Client: The target is an HNH nuclease domain-containing protein from Gammaproteobacteria: MHFPGRLQSIVLHESNKPQLGEEIEVITKARIGQSLFRKNLHIYWEGCSVTGCLLFSVLKASHIKPWKDSNPKEKVDPNNGLLLSPNLDSLFDGGFISFDSRGAILISPLLSNEDLNSLNINNNMKLKKIPPEIASYLKYHHENIYQGKL

The starting design is a 90-residue minibinder: QTAEEIFRESRENFRRQAERFREKYGPKAAELFLQAMEQATRMLEAFLNGGDIEDFHPDFDFDDDDFNGNRDFLREMVRELERFIERVFQ

Predicted starting complex, target first:
């Protein structure tokens, strides 16, 4: 998951008076939500959502519907997240891959065969689980983020 | 390790950190730090017991004017808050 550092900075920066208690409340709520989102993704996916990699220290908590496009409930909804290896996280965030309603990988035509080989990406990849609650988030990503056209 | 055990160990740590804040920023800073950590603890307890975090509104009993704009105190307090939250969710 890629939190914009500015969210936390903006909250601390925008307050005037009375503001210390309000600043602490907002920061605490944001950190709790972020920590819970990540923890719930670890519990549900039990590794990378695609490869099953168990090296949790390198895995990214990735929003399906981007954080910036999500309302407050969607930002912390574990159904709005995947647990991805760094290369898959970057490709997914950039719209070079997505997943269809059955969890099968969608690969952007912008990726050359050499890109696929170098990044170890292929058409047999899929999400390990397809909870029904992620369907609307995946639809959003496919329609708004995924680069399906040359 | 249970959430109750983590909270108990964390309260011991909060007391040690409060003495550090007292020495560096004065007794009022130690008081504010302990209030902040207690409110964060209550928020975490409510959340872990199924409460909606958006409905929780901590009630701080201190005057912002004492430390408004003290960036060093705020930065250090926020760092300790983040460490506490991370420990709870590890």
């Amino acid at each position: 998951m890629h939190f914009p550092g500015r969210l936390q900075s903006i909250v601390l920066h925008e307050s005037n008076k009375p503001q210390l208690g309000e600043e602490i409340e907002v920061i605490t709520k944001a950190r709790i939500g972020q920590s819970l989102f990540r923890k719930n993704l670890h519990i549900y996916w039990e590794g990378c959502s695609v490869t099953g990699c168990l090296l949790f220290s390198v895995l990214k908590a990735s929003h399906i519907k981007p954080w910036k496009d999500s309302n407050p409930k969607e930002k912390v909804d574990p159904n709005n997240g995947l647990l991805l290896s760094p290369n898959l996280d970057s490709l997914f965030d950039g719209g070079f891959i997505s997943f269809d309603s059955r969890g099968a990988i969608l690969i952007s035509p912008l990726l050359s065969n050499e890109d696929l080989n170098s990044l170890n990406i292929n058409n047999n990849m899929k999400l390990k689980k397809i909870p029904p609650e992620i369907a609307s988030y995946l639809k959003y990503h496919h329609e708004n983020i995924y680069q399906g056209k040359l | 390790q249970t959430a109750e055990e983590i909270f108990r160990e964390s309260r011991e740590n909060f007391r040690r950190q409060a003495e550090r804040f007292r020495e560096k920023y004065g007794p009022k800073a130690a008081e504010l730090f302990l209030q902040a950590m207690e409110q964060a603890t209550r928020m975490l307890e409510a959340f872990l017991n199924g409460g909606d975090i958006e409905d929780f509104h901590p009630d701080f009993d201190f005057d912002d004017d004492d430390f408004n704009g003290n960036r060093d105190f705020l930065r250090e307090m926020v760092r300790e808050l983040e460490r506490f939250i991370e420990r709870v969710f590890q």

How does it sit?

Consultant: Every structure and outcome here is inferred by computation rather than observed. The binder lays its second and third helices, and the long loop between them, along a helical stretch of the target. Binder Leu32, Phe60 and Met77 cover the patch around target Leu20 and Ile24, while binder Met43, Phe47, Ile85 and Phe89 gather around target Ile32 and Leu36. The loop's backbone hydrogen-bonds to target Lys29, and binder Glu82 and Glu86 form salt bridges with target Arg31. This design is our initial baseline.

Client: Take aspartate in place of Glu54, which grazes target Lys29 from the loop, and glutamate in place of Phe89, which covers target Ile32, Ser35 and Leu36. Does this design gain or lose affinity?

Consultant: It is predicted to lose affinity, and the baseline stays. No reliable bound arrangement emerges. A charge may suit that greasy patch poorly, but either replacement could be responsible.

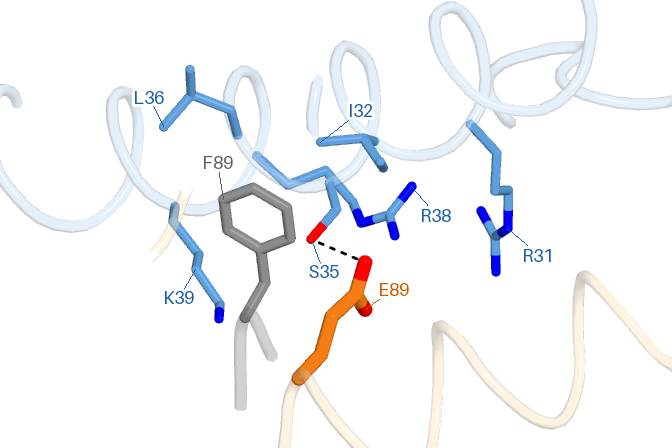
Glutamate (orange) in place of binder Phe89 (gray), with target residues including Ile32, Ser35 and Leu36 in blue. Only one of the repeated predictions is pictured each time, with dashes for its possible hydrogen bonds; the text follows the consensus of the predictions, so the two can differ.

Client: Loop residue Phe62 only brushes target Leu20. Give me a call on tryptophan in place of Phe62: keep, cut, or indifferent?

Consultant: Cut; predicted binding worsens. The larger ring may be hard to accommodate, though the binder's placement is too uncertain for contacts to explain the loss.

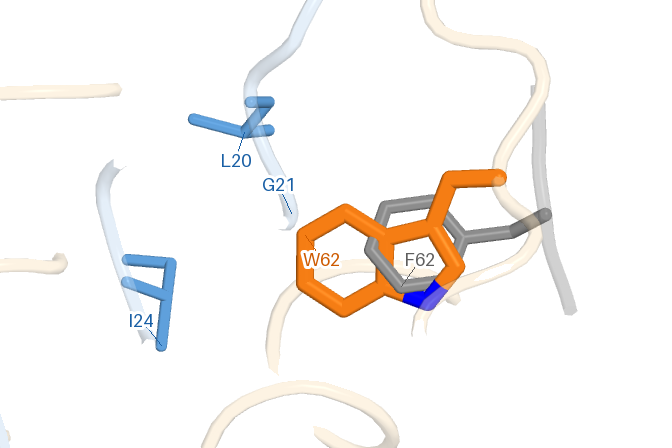
Tryptophan in place of binder Phe62, with target Leu20, Gly21 and Ile24.

Client: Asp64, also in the loop, rests against target Gln19 and Leu20 and hydrogen-bonds to the latter's backbone. Would the binder bind better or worse with glutamate in place of Asp64?

Consultant: Better, by prediction, so this becomes the baseline. Glu64 keeps the same contacts. Binder Phe62 now meets target Gly21, while binder Ala36 leaves target Ile24 and binder His57 loses its hydrogen bond to target Glu25. The extra methylene may let the loop settle differently while holding the same backbone.

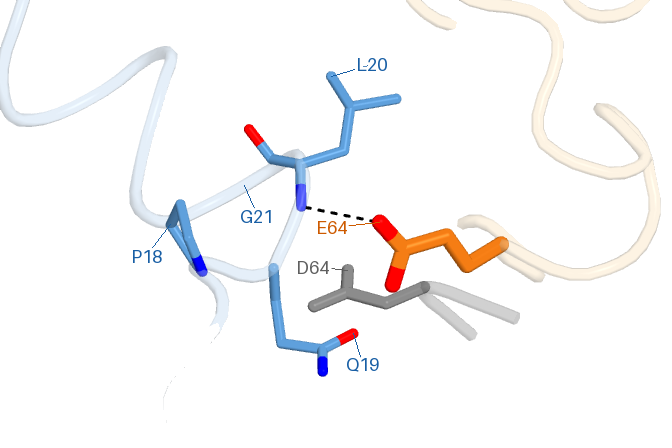
Glutamate in place of binder Asp64, with target Gln19, Leu20 and Gly21.

Client: Loop residue Arg71 hydrogen-bonds to the backbone of target Pro18, leans on Leu20 and forms a salt bridge with Glu23. Does tyrosine in place of Arg71 weaken or strengthen the grip?

Consultant: It greatly weakens the predicted grip, leaving no dependable pose. Tyrosine has no positive charge to offer target Glu23, which probably contributes. Arg71 stays.

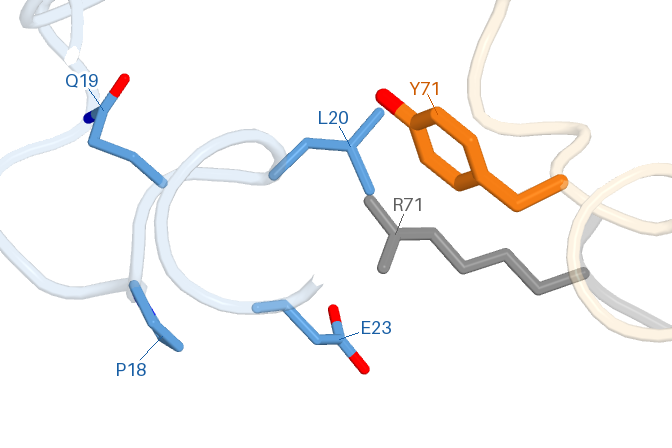
Tyrosine in place of binder Arg71, with target Pro18, Leu20 and Glu23.

Client: Consider methionine in place of Phe47, which touches target Leu36 from the second helix, with leucine in place of Ile85, which touches target Arg31 and Ile32 from the third. Is affinity gained or lost?

Consultant: Predicted affinity rises, and both enter the baseline. Met47 still meets target Leu36, and Leu85 adds target Ser35. Binder Leu81 reaches target Arg31, although binder Glu64 and Phe89 stop nestling against target Leu20 and Ile32, respectively. Reshaped hydrophobic side chains may fit better here, but neither earns the credit alone.

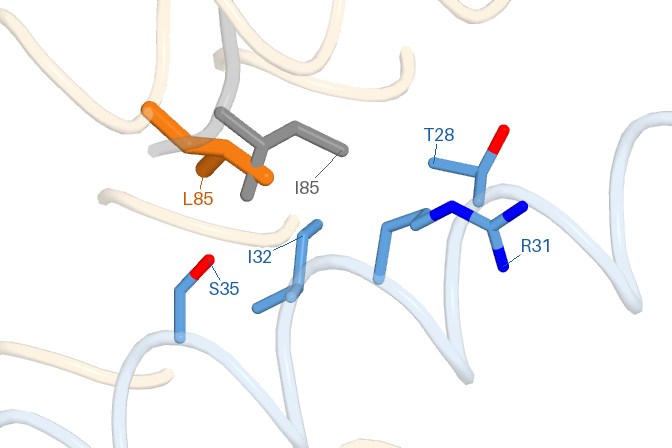
Leucine in place of binder Ile85, with target Arg31, Ile32 and Ser35.

Client: Loop residue Ile53 lies against target Lys29 and Ile32, its backbone hydrogen-bonded to that lysine. Your call on aspartate in place of Ile53: keep, cut, or indifferent?

Consultant: Cut; modelled binding worsens sharply. Asp53 makes no lasting contact, the binder shifts, and its Phe56 backbone also lets go of target Lys29. An acid near lysine sounds attractive, but the hydrophobic side chain seems to help seat the loop.

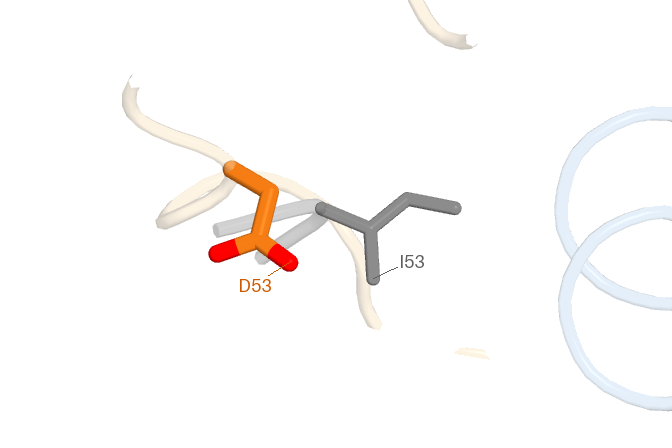
Aspartate in place of binder Ile53, with the old binder overlaid on the new pose and no target residue close enough to draw.

Client: In the third helix, Phe73 touches target Leu20, and Leu85 touches target Arg31, Ile32 and Ser35. Is binding better or worse with leucine in place of Phe73 and asparagine in place of Leu85?

Consultant: Much worse, the predictions say, so neither is kept. Leu73 has no stable partner, Asn85 only hydrogen-bonds to target Ser35, and binder Arg71 loses its salt bridge. New contacts, including a bridge from binder Asp52 to target Lys73, apparently cannot repay the lost hydrophobic cover.

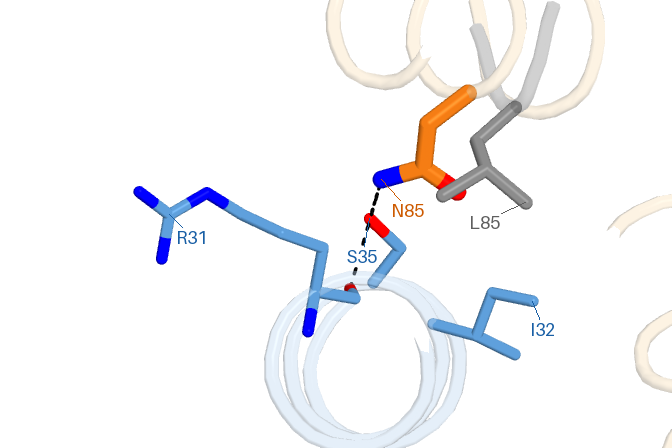
Asparagine in place of binder Leu85, with target Arg31, Ile32 and Ser35.

Client: In the loop, Phe60 covers target Gly21 and Ile24, and Glu64 holds the backbone of target Leu20. Do serine in place of Phe60 and leucine in place of Glu64 loosen or tighten the grip?

Consultant: They loosen the computed grip severely and are dropped. The binder sits differently, with Ser60 skimming target Val26 and Trp67 and Leu64 holding nothing steadily. Removing both a ring and a hydrogen-bonding side chain probably unmoors the loop.

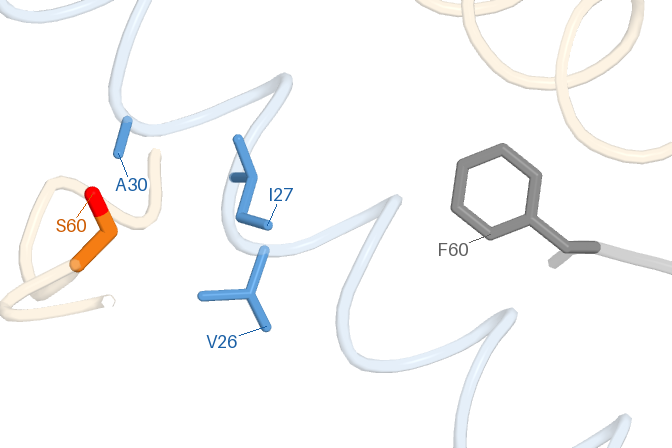
Serine in place of binder Phe60, with the old binder overlaid on the new pose beside target Val26, Ile27 and Ala30.

Client: Glu82, in the third helix, lies against target Arg31 in a salt bridge. Tell me whether lysine in place of Glu82 gains or loses affinity.

Consultant: It loses a great deal of predicted affinity, so Glu82 stays. Lys82 scarcely reaches the arginine, and binder Phe73 leaves target Leu20. Turning attraction into repulsion is the likely cause.

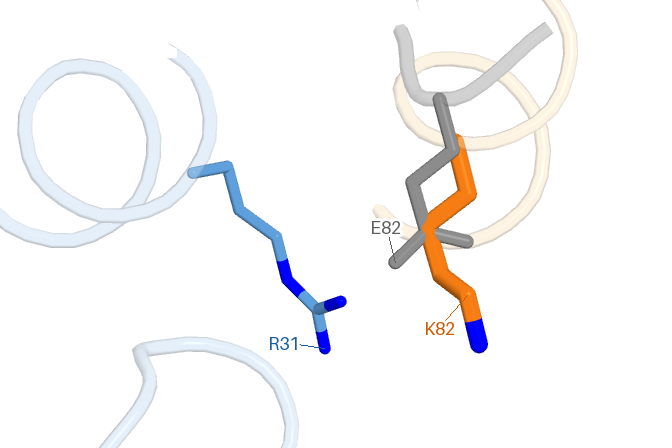
Lysine in place of binder Glu82, with target Arg31.

Client: What about tyrosine in place of Leu85, against target Arg31, Ile32 and Ser35, plus glutamate in place of Gln90, the terminal residue with no regular target contact? Keep, cut, or indifferent?

Consultant: Cut; expected binding falls steeply, and the binder cannot be placed reliably. Tyrosine may be too bulky for leucine's space, though the added charge could also matter.

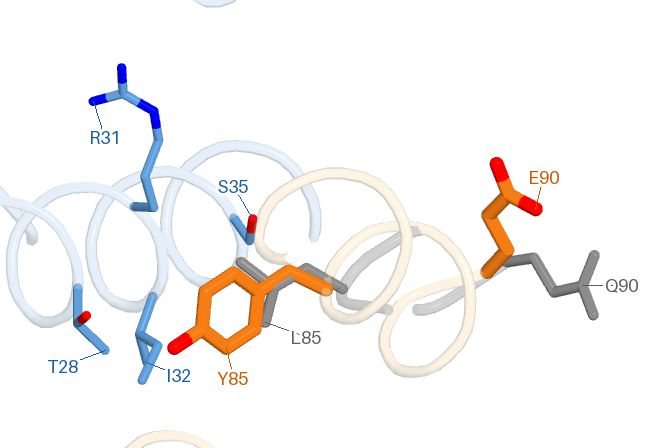
Tyrosine in place of binder Leu85 and glutamate in place of Gln90, overlaid on the earlier pose with target Arg31, Ile32 and Ser35.

Client: Val78 meets target Ile27 from the third helix. Would binding be better or worse with tryptophan in place of Val78?

Consultant: Far worse, as modelled, so valine stays. Trp78 spreads across target Ile24, Ile27 and Arg31, with a backbone hydrogen bond to the arginine. However, the binder shifts: its Leu32 and Phe73 leave target Leu20, and its Arg71 loses the salt bridge. The big ring seems to win local contacts by prying others apart.

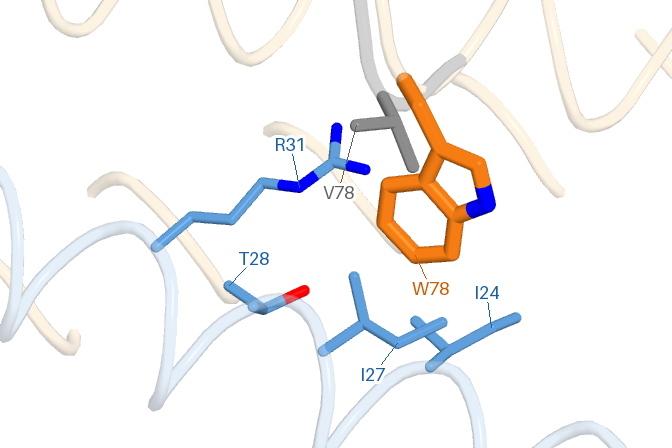
Tryptophan in place of binder Val78, with target Ile24, Ile27 and Arg31.

Client: Met47 touches target Leu36, and loop residue Pro58 touches target Glu25. Do isoleucine in place of Met47 and phenylalanine in place of Pro58 weaken or strengthen the grip?

Consultant: They strengthen the predicted grip and join the baseline. Ile47 retains target Leu36, while Phe58 spans target Glu25 and Thr28. Binder Met43 gives up that threonine, and binder Glu64 settles against target Leu20 again. The ring may cover the target helix more fully, but its effect cannot be separated from that of Ile47.

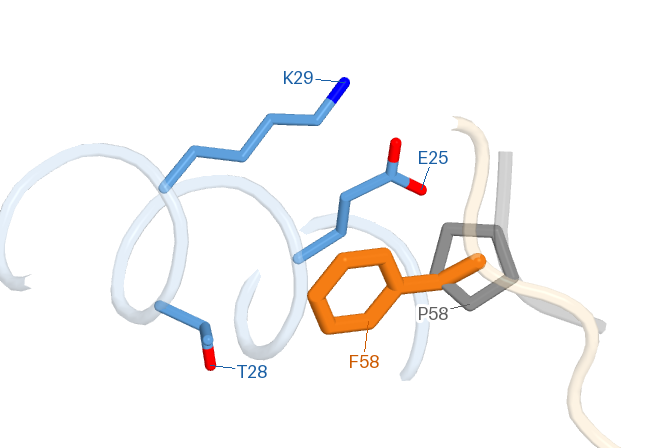
Phenylalanine in place of binder Pro58, with target Glu25, Thr28 and Lys29.

Client: In this baseline, Arg71 still engages target Pro18, Leu20 and Glu23. Does tyrosine in place of Arg71 gain or lose affinity here?

Consultant: It loses predicted affinity and is set aside. Tyr71 touches target Leu20 but makes neither polar link, and binder Leu44, Phe73 and Leu74 lose contacts too. Arginine's value apparently goes beyond covering the leucine.

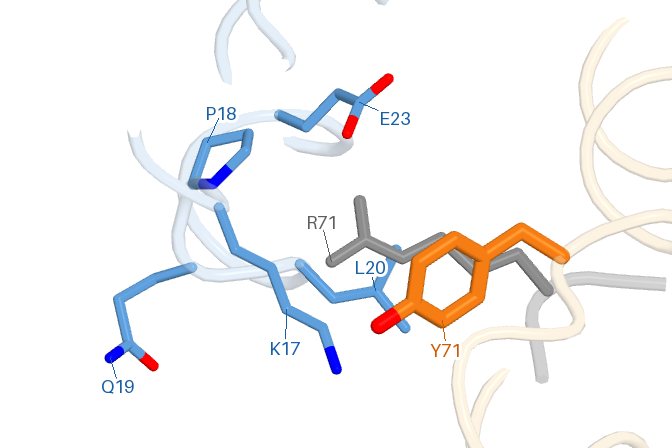
Tyrosine in place of binder Arg71, with target Lys17, Pro18, Leu20 and Glu23.

Client: Second-helix Leu32 covers target Leu20 and Ile24. Phe89 meets target Ser35, Leu36 and Lys39, with a backbone hydrogen bond to the lysine. What is your call on tryptophan in place of Leu32 with aspartate in place of Phe89?

Consultant: Cut; computed binding is far poorer. Trp32 trades target Leu20 for Gly21, and Asp89 offers only a hydrogen bond to target Ser35. Binder Phe60, Glu64 and Arg71 also lose contacts. Crowding at one end and lost hydrophobic cover at the other could both contribute.

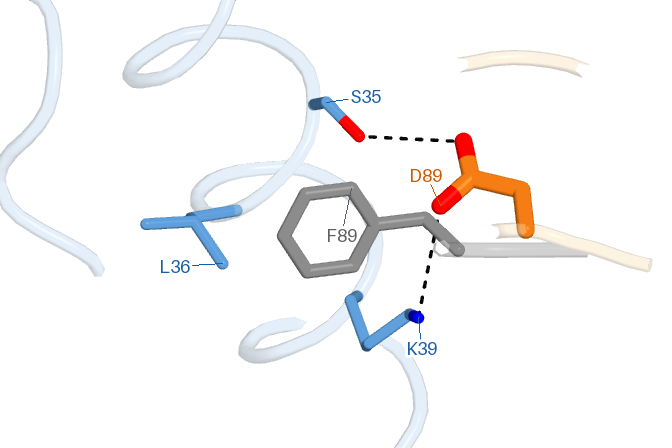
Aspartate in place of binder Phe89, with target Ser35, Leu36 and Lys39.

Client: Thr41, in the second helix, has no persistent target contact. Is binding better or worse with isoleucine in place of Thr41?

Consultant: Neither; it is expected to be similar, and the baseline keeps threonine. Ile41 does not engage the target either, which probably explains the indifference.

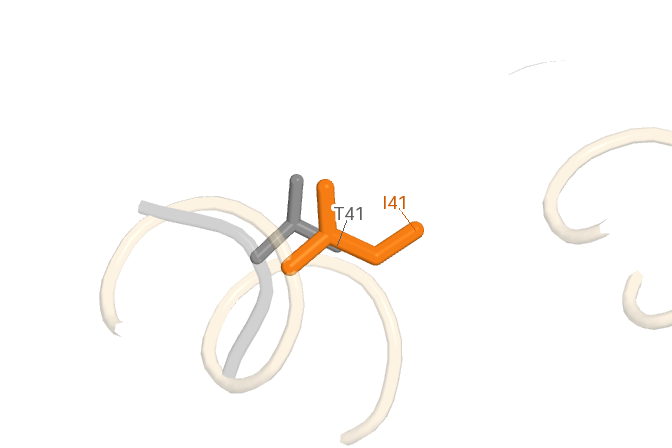
Isoleucine in place of binder Thr41, with no target residue near enough to show.

Client: Third-helix Leu81 rests on target Thr28 and Arg31, and Glu82 pairs with that arginine. Do phenylalanine in place of Leu81 and arginine in place of Glu82 weaken or strengthen the hold?

Consultant: They greatly weaken the modelled hold, so both go. Phe81 adds target Ile32, but Arg82 puts a positive charge beside target Arg31, and binder Arg71 and Phe73 lose contacts. Given the earlier lysine result, charge reversal is the likely culprit, while the ring's own effect is unknown.

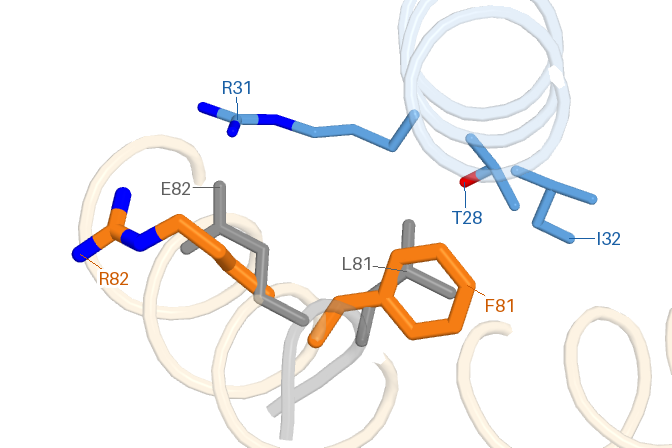
Phenylalanine in place of binder Leu81 and arginine in place of Glu82, with target Thr28, Arg31 and Ile32.

Client: Combine tyrosine in place of Arg71, the partner of target Pro18, Leu20 and Glu23, with glutamate in place of Phe89, the partner of target Ser35, Leu36 and Lys39. Does affinity rise or fall?

Consultant: It is predicted to fall, and the baseline stands. Tyr71 retains only target Leu20. Glu89 hydrogen-bonds to target Ser35, keeps the backbone bond to Lys39 and forms a salt bridge with Arg38, but leaves Leu36. Tyrosine alone already does worse, so these polar contacts seem insufficient to rescue it.

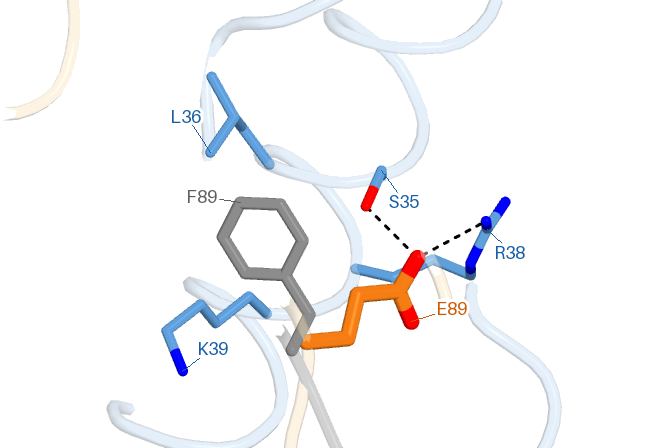
Glutamate in place of binder Phe89, with target Ser35, Leu36, Arg38 and Lys39.

Client: Second-helix Ala40 lightly touches target Thr28 and Ile32, while Arg71 holds target Pro18, Leu20 and Glu23. Tyrosine in place of Ala40 with tryptophan in place of Arg71: keep, cut, or indifferent?

Consultant: Cut; predicted binding drops heavily, with no trustworthy pose to inspect. Tyrosine might overfill alanine's space, and tryptophan cannot supply the salt bridge.

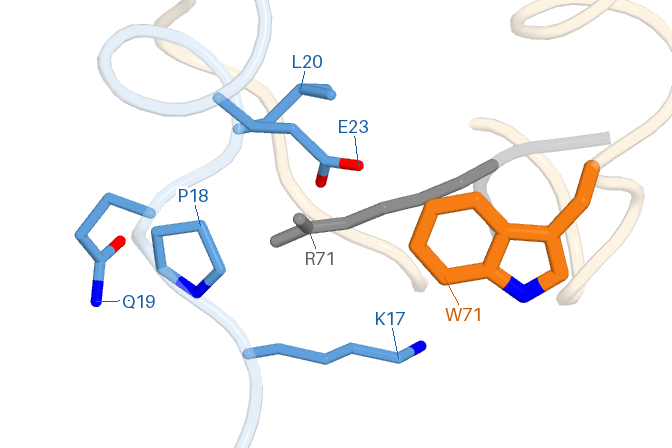
Tryptophan in place of binder Arg71, overlaid on the earlier pose with target Pro18, Leu20 and Glu23.

Client: Which design comes out best overall?

Consultant: The one with isoleucine in place of Phe47, phenylalanine in place of Pro58, glutamate in place of Asp64 and leucine in place of Ile85. Its interface is confidently modelled, and its predicted binding is far better than the starting design's: QTAEEIFRESRENFRRQAERFREKYGPKAAELFLQAMEQATRMLEAILNGGDIEDFHFDFDFDEDDFNGNRDFLREMVRELERFLERVFQ

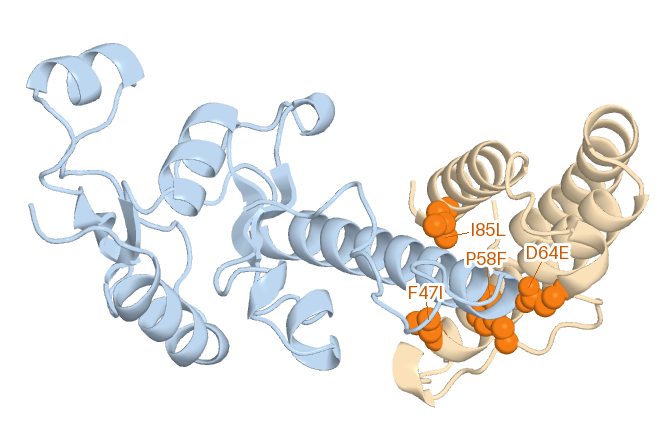
The final complex, with the target pale blue, the binder pale orange and side chains that differ from the start as orange spheres.

Client: What does this target want from a binder?

Consultant: The predictions favor well-fitted hydrophobic cover along its helix. Binder Leu32, Phe60, Phe62, Phe73, Leu74 and Met77 surround target Leu20 and Ile24. Binder Phe58 and Leu81 meet target Thr28, and binder Met43, Ile47, Ile53, Leu85 and Phe89 cover the stretch from target Lys29 to Leu36.

They also favor specific polar anchors: glutamate at binder position 64 for the backbone of target Leu20, arginine at 71 for target Pro18 and Glu23, and glutamate at 82 for target Arg31.

They argue against a positive charge at binder position 82, aspartate at 53, an aromatic ring at 71, and tryptophan at 62 or 78. Acids at 89, serine at 60, and asparagine or tyrosine at 85 also look unfavorable, though they appear only in paired replacements. Extra local contacts bring no predicted benefit in the designs where the existing salt bridges give way.